A two-helix minibinder against a TrpR-like protein

A tyrosine on one of the target's helices offered its broad ring to several binder side chains at once, at one end of a long, largely hydrophobic site. The target was a TrpR-like protein of the YerC/YecD family from the Patescibacteria group, and the binder was a 64-residue pair of helices joined by a short loop.

Target sequence: MAKFANPSKLSKEEQEKLLIQLCQAIAKLNNPAEAAQFLKDLLSSQEAEMLAKRLKTAELLIAGKTYADICSVLKMASNTVAKIHEWLKLSGEGYRLVLERISKEESARDSLEERFDYLSWRNVKRRYPLYFWPQLLLENVIKTAKEDDKRKLKVILKKMDKKAALYKRLDKLLNKYSSARRARRSN

Starting binder: DLSELIKEYEEEYRELKRLFREARGDLSPEFVRMMKLLLEAYREEIEFLIEEEKKEKARKAAAQ

Structure prediction before any mutation:
Amino acid sequence: MAKFANPSKLSKEEQEKLLIQLCQAIAKLNNPAEAAQFLKDLLSSQEAEMLAKRLKTAELLIAGKTYADICSVLKMASNTVAKIHEWLKLSGEGYRLVLERISKEESARDSLEERFDYLSWRNVKRRYPLYFWPQLLLENVIKTAKEDDKRKLKVILKKMDKKAALYKRLDKLLNKYSSARRARRSN
Amino acid sequence: DLSELIKEYEEEYRELKRLFREARGDLSPEFVRMMKLLLEAYREEIEFLIEEEKKEKARKAAAQ
Repeated sequence: MAKFANPSKLSKEEQEKLLIQLCQAIAKLNNPAEAAQFLKDLLSSQEAEMLAKRLKTAELLIAGKTYADICSVLKMASNTVAKIHEWLKLSGEGYRLVLERISKEESARDSLEERFDYLSWRNVKRRYPLYFWPQLLLENVIKTAKEDDKRKLKVILKKMDKKAALYKRLDKLLNKYSSARRARRSN
Repeated sequence: DLSELIKEYEEEYRELKRLFREARGDLSPEFVRMMKLLLEAYREEIEFLIEEEKKEKARKAAAQ
């Protein structure tokens, strides 16, 4: 195989040109539906899952979660979490930028804006089989709910069958989005 | 298994509907609107999963 260096290795200039093109393509995506279509064409399902897990891992590390928590939630190897953590120590500005923008959009949304976002995520699930997206929407509804509504919902929840799947999910979510604030203050 | 997931979502949907009928007078109008959107999302996902299950069964039948 006389051409090993050519087929398997690009020059530094060629690598940079390819990276610039990829960055330009990503920057031209206008919404989650377009991103899902591009990522579906670009990546295998396994590659897309790994990239999604890496982004979520970065978010959880920035939030101060332990390796044990992250590995348990995302079913990731601890060495993968450690690699992302080392990257966040050296740089991580790209992760912080994107995650901040996502967080700002979530905070600014009202019912009408969430309905619009809901339609965008419906289109995403057609490109990727997101079989659990209503549960993710439920989490977002609880996360963004006013404290008064969460308190009233907790009272009503006590009247539900504790064996019901919805009870377990709501109880977990209500504790998560109240306990996280208490945990931060008590640290 | 899609059949088990559909059953799970149908149960959660029924429980969510019951909860919000009982609660809607106590919760803010904004929260009620968000919960109505959530109920719609569950119903649409159940319909989507049922269609995906039909496609899977048809592929299996054609392969036999």

That tyrosine was the target's Y131. All structures here were modelled, and each effect reflects a computed assessment of the interface, with nothing measured. Each trial mutated the best design so far, called the baseline. Mutated residues belong to the binder, and their partners to the target.

Trial 1 combined L19Q and S28E. L19, on the first helix, had packed against L153 and I156, while S28 in the loop hydrogen-bonded to D149. As a result, much of the predicted affinity was lost. Q19 lay against I156 and M160, and E28 gave up the hydrogen bonds and sat near the like-charged D148. Both a polar group on a greasy surface and charge repulsion were plausible costs.

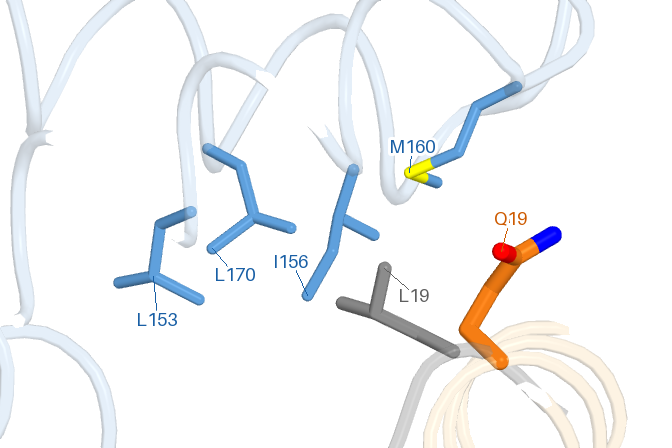
L19Q beside target L153, I156, M160 and L170, with the old side chain gray, the new one orange and target residues blue. Dashes in these pictures mark polar contacts in a single prediction; the text counts only contacts that most of the models share.

Trial 2 made L27K and E44Q. The loop's L27 had rested on D149, and E44, on the second helix, had a hydrogen bond to Y118 and a salt bridge to R122. Predicted binding trailed that of the baseline. The binder shifted, K27 found no stable partner, and Q44 moved onto P134. Lost loop packing may have mattered, as may the lost polar links.

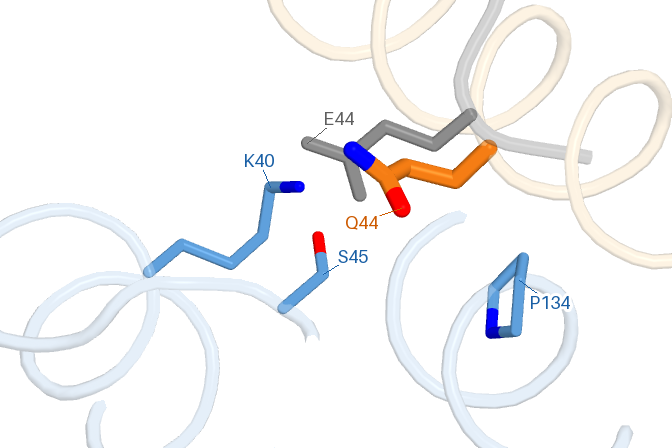
E44Q with target K40, S45 and P134, the old binder overlaid on the new pose.

Trial 3 changed the start of the second helix with E30F, F31M and R33L. E30 had paired with K146, F31 had nestled among V141, A145, D149 and L153, and R33 had no regular partner. Adding these mutations was expected to make binding weaker. F30 reached the target's L39, K40 and A48, M31 fell short of L153, and L33 grazed the target's A36. The new hydrophobic contacts apparently did not repay the lost salt bridge and ring.

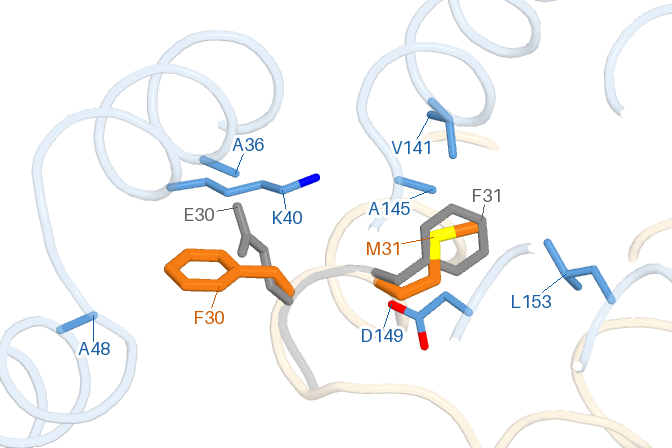
F31M and E30F with target A36, K40, A48, V141, A145, D149 and L153.

Trial 4 tried F31H, in that same pocket, with Y42W, where the second helix lay on P134. With these, modelled binding weakened sharply. The variant could not be placed reliably, so there were no contacts to interpret. Histidine may have been too polar for the pocket, or tryptophan too bulky for its spot.

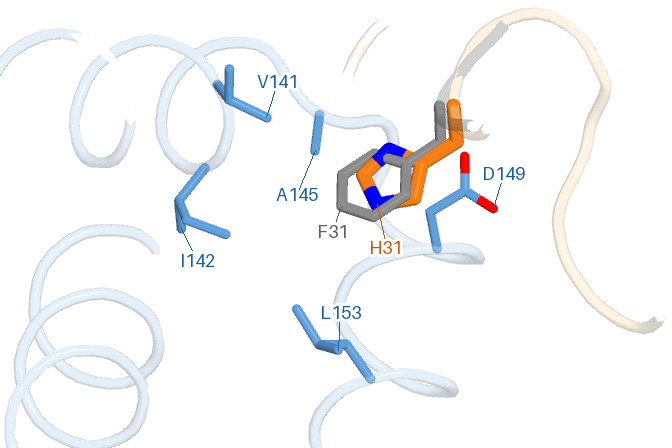
F31H overlaid on the baseline pose, with target V141, I142, A145, D149 and L153.

Trial 5 brought together E12W, F31M and F48M. E12, on the first helix, had formed a salt bridge with R169, F31 had filled its pocket, and F48, on the second, had packed on Y131. The combination was predicted to preserve affinity. In a shifted pose, W12 spread across Q135, A165, L166 and R169, M31 again missed L153, and M48 only brushed the target's K40. The broad indole may have offset the loss of the phenyl rings.

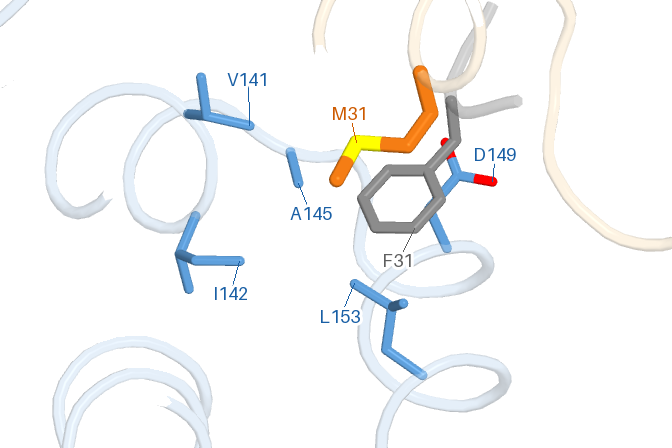
F31M among target V141, I142, A145, D149 and L153.

Trial 6 altered the first helix with L5M, E15N and L16V. L5 had touched Y131 and F132, and E15 and L16 had both leaned on L166, with E15 also bonding to its backbone. Predicted affinity was neither gained nor lost. M5 kept Y131, V16 kept L166, and N15 packed on L166 and Y167, bonding to the latter through its own backbone. These fairly conservative replacements seemed to cover much the same surface.

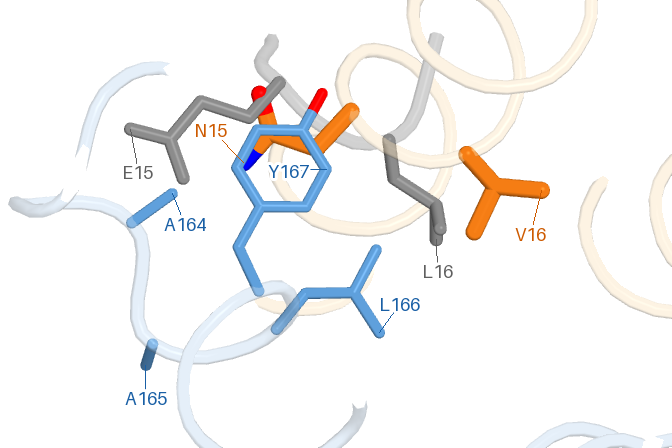
E15N and L16V beside target A164, A165, L166 and Y167.

Trial 7 paired Y9A with E45Q. Y9, on the first helix, had packed on P134 and Q135 and bonded to the Y131 backbone. E45, on the second, had touched P134, bonded to W133 and paired with K125. Computed binding resembled that of the baseline. The pose moved and A9 merely skimmed W121, but Q45 packed on W121 and P134 and bonded to Q135 and the Y131 backbone, apparently taking over much of the tyrosine's job.

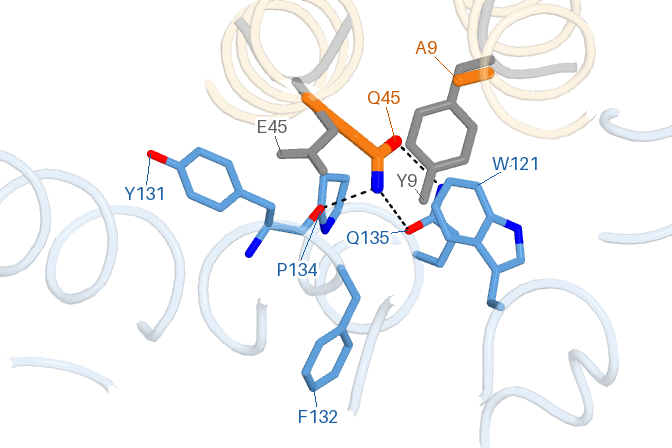
E45Q and Y9A with target W121, Y131, F132, P134 and Q135.

Trial 8 introduced S28I, L38E and E45K. S28 had held D149, L38 had packed from mid-second helix onto L137 and L138, and E45 had paired with K125. Adding them was expected to make binding far weaker. No trustworthy pose emerged. Burying a carboxylate against leucines is generally costly, and isoleucine lacks the serine's hydroxyl, but the blame could not be apportioned.

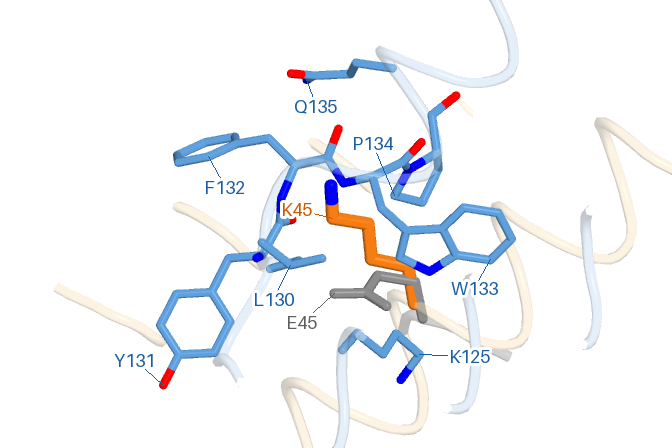
E45K overlaid on the baseline pose, with target K125 and L130 through Q135.

Trial 9 made E30K and E40L on the second helix. E30 had been salt-bridged to K146, while E40 had only grazed Y118. With this pair, predicted binding weakened. Neither new side chain engaged the target consistently, and the binder's A41, E44 and F48 lost contacts. As in trial 3, removing the partner of K146 was a likely cost.

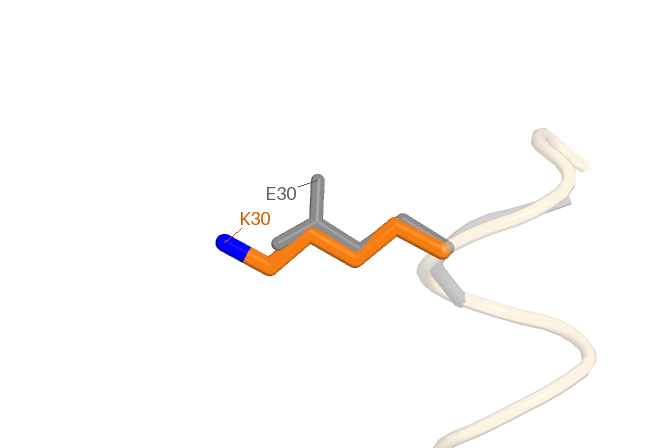
E30K, with no target residue near enough to be drawn.

Trial 10 combined L19M and E44R, replacing the leucine on L153 and I156 and the glutamate that held Y118 and R122. The variant was predicted to maintain the baseline's affinity. The binder shifted, and M19 reached L153, L157, Y167 and L170, while R44 came near the target's like-charged K40. A flexible, nonpolar methionine seemed to suit this patch, and the E44 salt bridge looked dispensable.

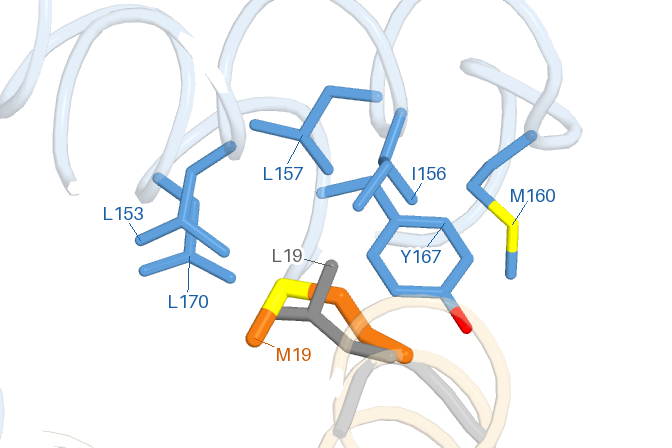
L19M with target L153, I156, L157, M160, Y167 and L170.

Trial 11 tried E12Y, L27N and E45F. The glutamates had paired with R169 and K125 respectively, and L27 had rested on D149. Modelled affinity fell steeply as a result. In a new pose, Y12 packed on A165 and L166, N27 hydrogen-bonded to D149, and F45 lay on Y131 and P134. Both salt bridges were gone, but each had been lost before without harm, so the contacts did not explain the size of the drop.

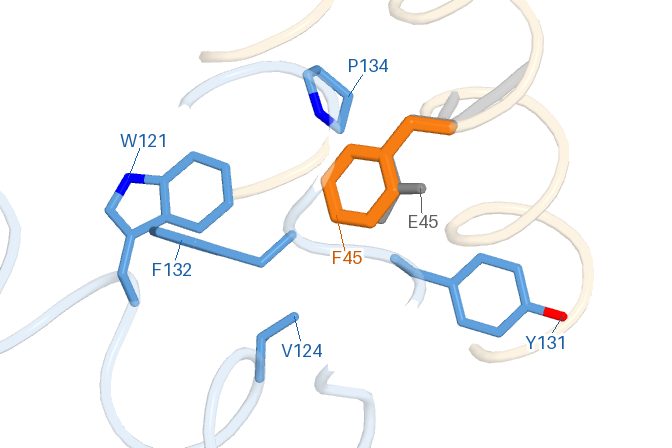
E45F with target W121, V124, Y131, F132 and P134.

Trial 12 made E12D and E45R, at the same partners of R169 and K125. Predicted binding surpassed that of the baseline. D12 kept the R169 salt bridge and added packing on L166, while R45 lay along W133 and P134. The pose shifted, bringing the binder's E15 onto Y167 and its R18 onto M160. This reseating of the first helix may have supplied the gain, though neither mutation could be credited alone. Both were carried into the new baseline.

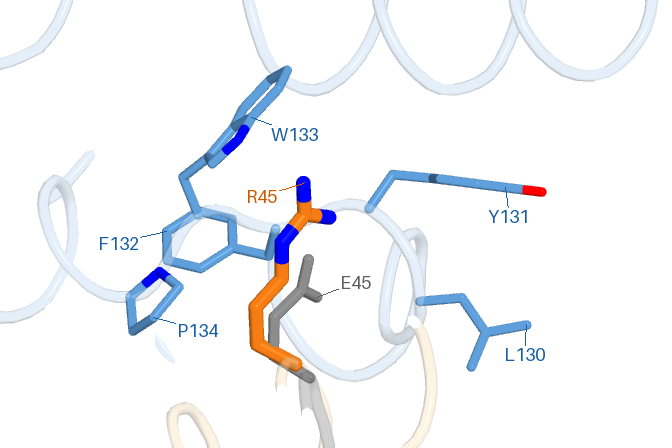
E45R with target L130, Y131, F132, W133 and P134.

Trial 13 added E8A, Y9A and M34Q. On the first helix, E8 had no lasting contact, and Y9 had packed on P134 and Q135 and bonded to the latter. M34, on the second, had touched V141. The additions were expected to make binding tighter. Both alanines just brushed Y131, Q34 stayed on V141, and the binder's Y42 gained L166. Alanine favors helices and may have let the surfaces settle together, but the contacts offered little explanation. All three mutations joined the baseline.

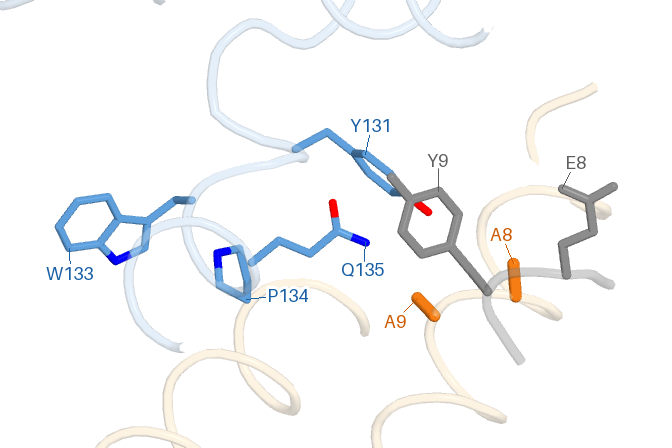
Y9A and E8A with target Y131, W133, P134 and Q135.

Trial 14 tested L5F, E15D and Y42E. L5 had packed on V124 and Y131, and Y42 on P134 and L166. E15 had lain against A164, L166 and Y167, with backbone-mediated hydrogen bonds to the last two. With these changes, computed binding weakened. F5 added F116 and S120, but D15 kept only its packing on L166, E42 kept only P134, and the binder let go of M160. A looser hold around L166 probably outweighed the larger ring.

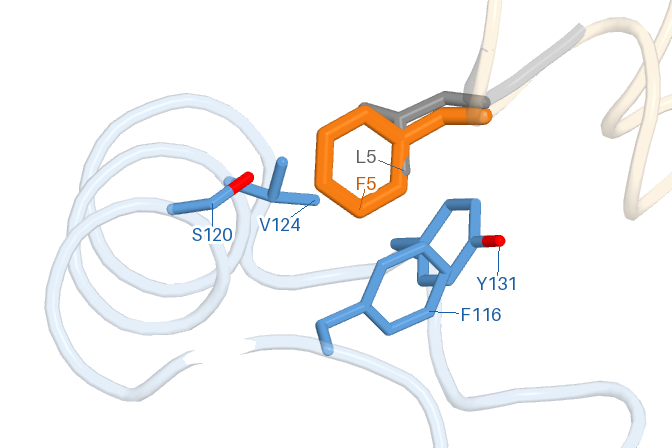
L5F with target F116, S120, V124 and Y131.

Trial 15 paired L19Y with A41L. L19 had touched L153, and A41, on the second helix, had sat against P134. The pair was predicted to reduce affinity greatly. Y19 bonded to the L153 backbone and packed on L153, I156, L157, M160 and L170, while L41 left P134 for the target's K40. The binder's E15 lost Y167 and its R18 lost M160, suggesting that the added bulk pushed neighbors off the surface.

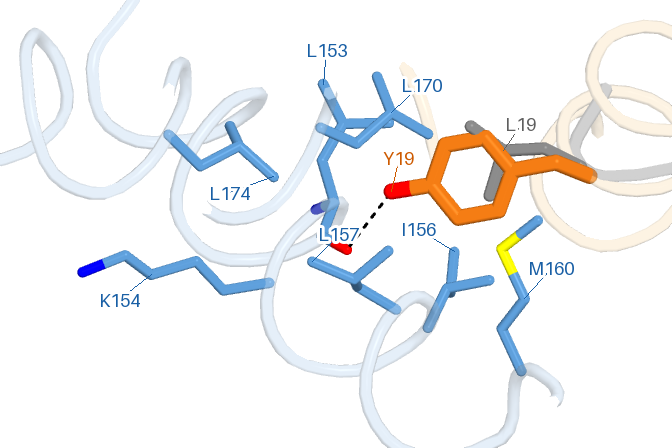
L19Y with target L153, K154, I156, L157, M160, L170 and L174.

Trial 16 combined L19Y, again replacing the leucine on L153, with E44D, at a glutamate that by then had no fixed partner. Predicted affinity was lost. Y19 sat much as before, and D44 formed a salt bridge with the target's K40, but the binder's E15 again lost Y167, along with its bond to L166. The recurrence pointed to the tyrosine, while the milder drop hinted that A41L had carried a cost of its own.

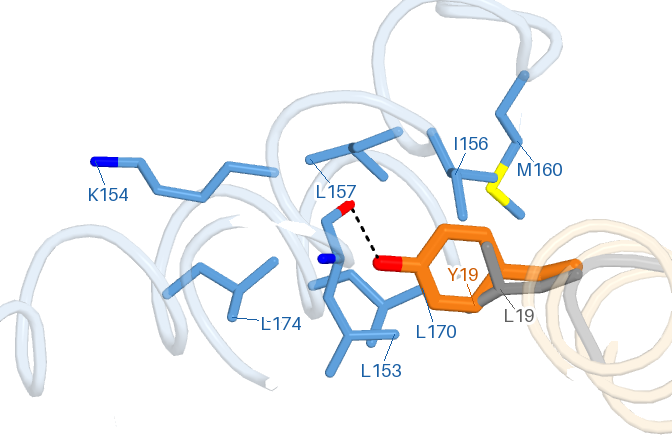
L19Y in the E44D variant, with target L153, K154, I156, L157, M160, L170 and L174.

The best design overall came from trial 13 and carried E8A, Y9A, E12D, M34Q and E45R. It was predicted to bind better than the start, with a confidently modelled interface.

Final binder: DLSELIKAAEEDYRELKRLFREARGDLSPEFVRQMKLLLEAYRERIEFLIEEEKKEKARKAAAQ

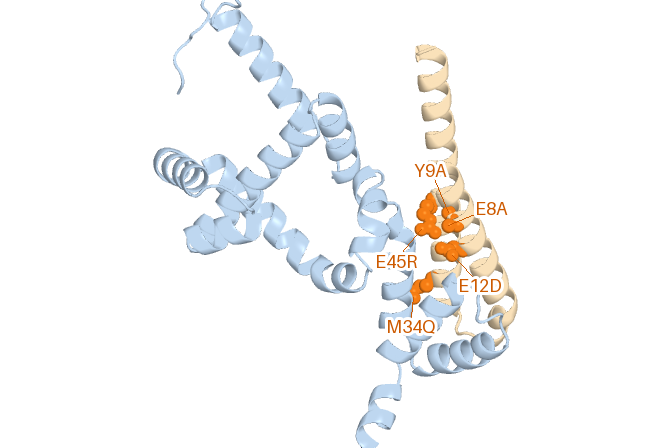
The final complex, target pale blue and binder pale orange, with side chains that differ from the start as orange spheres.

The predictions favored a hydrophobic core on the binder, with F31 among the target's V141, A145 and L153, L38 on L137 and L138, and Y42 on P134 and L166. Binder position 19 suited leucine or methionine, and position 41 seemed best left small. In the loop, they favored L27 and S28 against the target's D149, with an acid nearby at position 30. Around the target's L166 and Y167, the preferred binder residues were D12, E15 and L16, and around its Y131 they were L5, R45 and L49, with alanines at 8 and 9.

Because mutations always came in groups, the warnings are inferences too. The predictions argued against glutamine or tyrosine at 19, histidine at 31, acids at 28, 38 or 42, and losing the serine at 28. Extra contacts from a larger side chain were of little use when the neighboring residues lost theirs.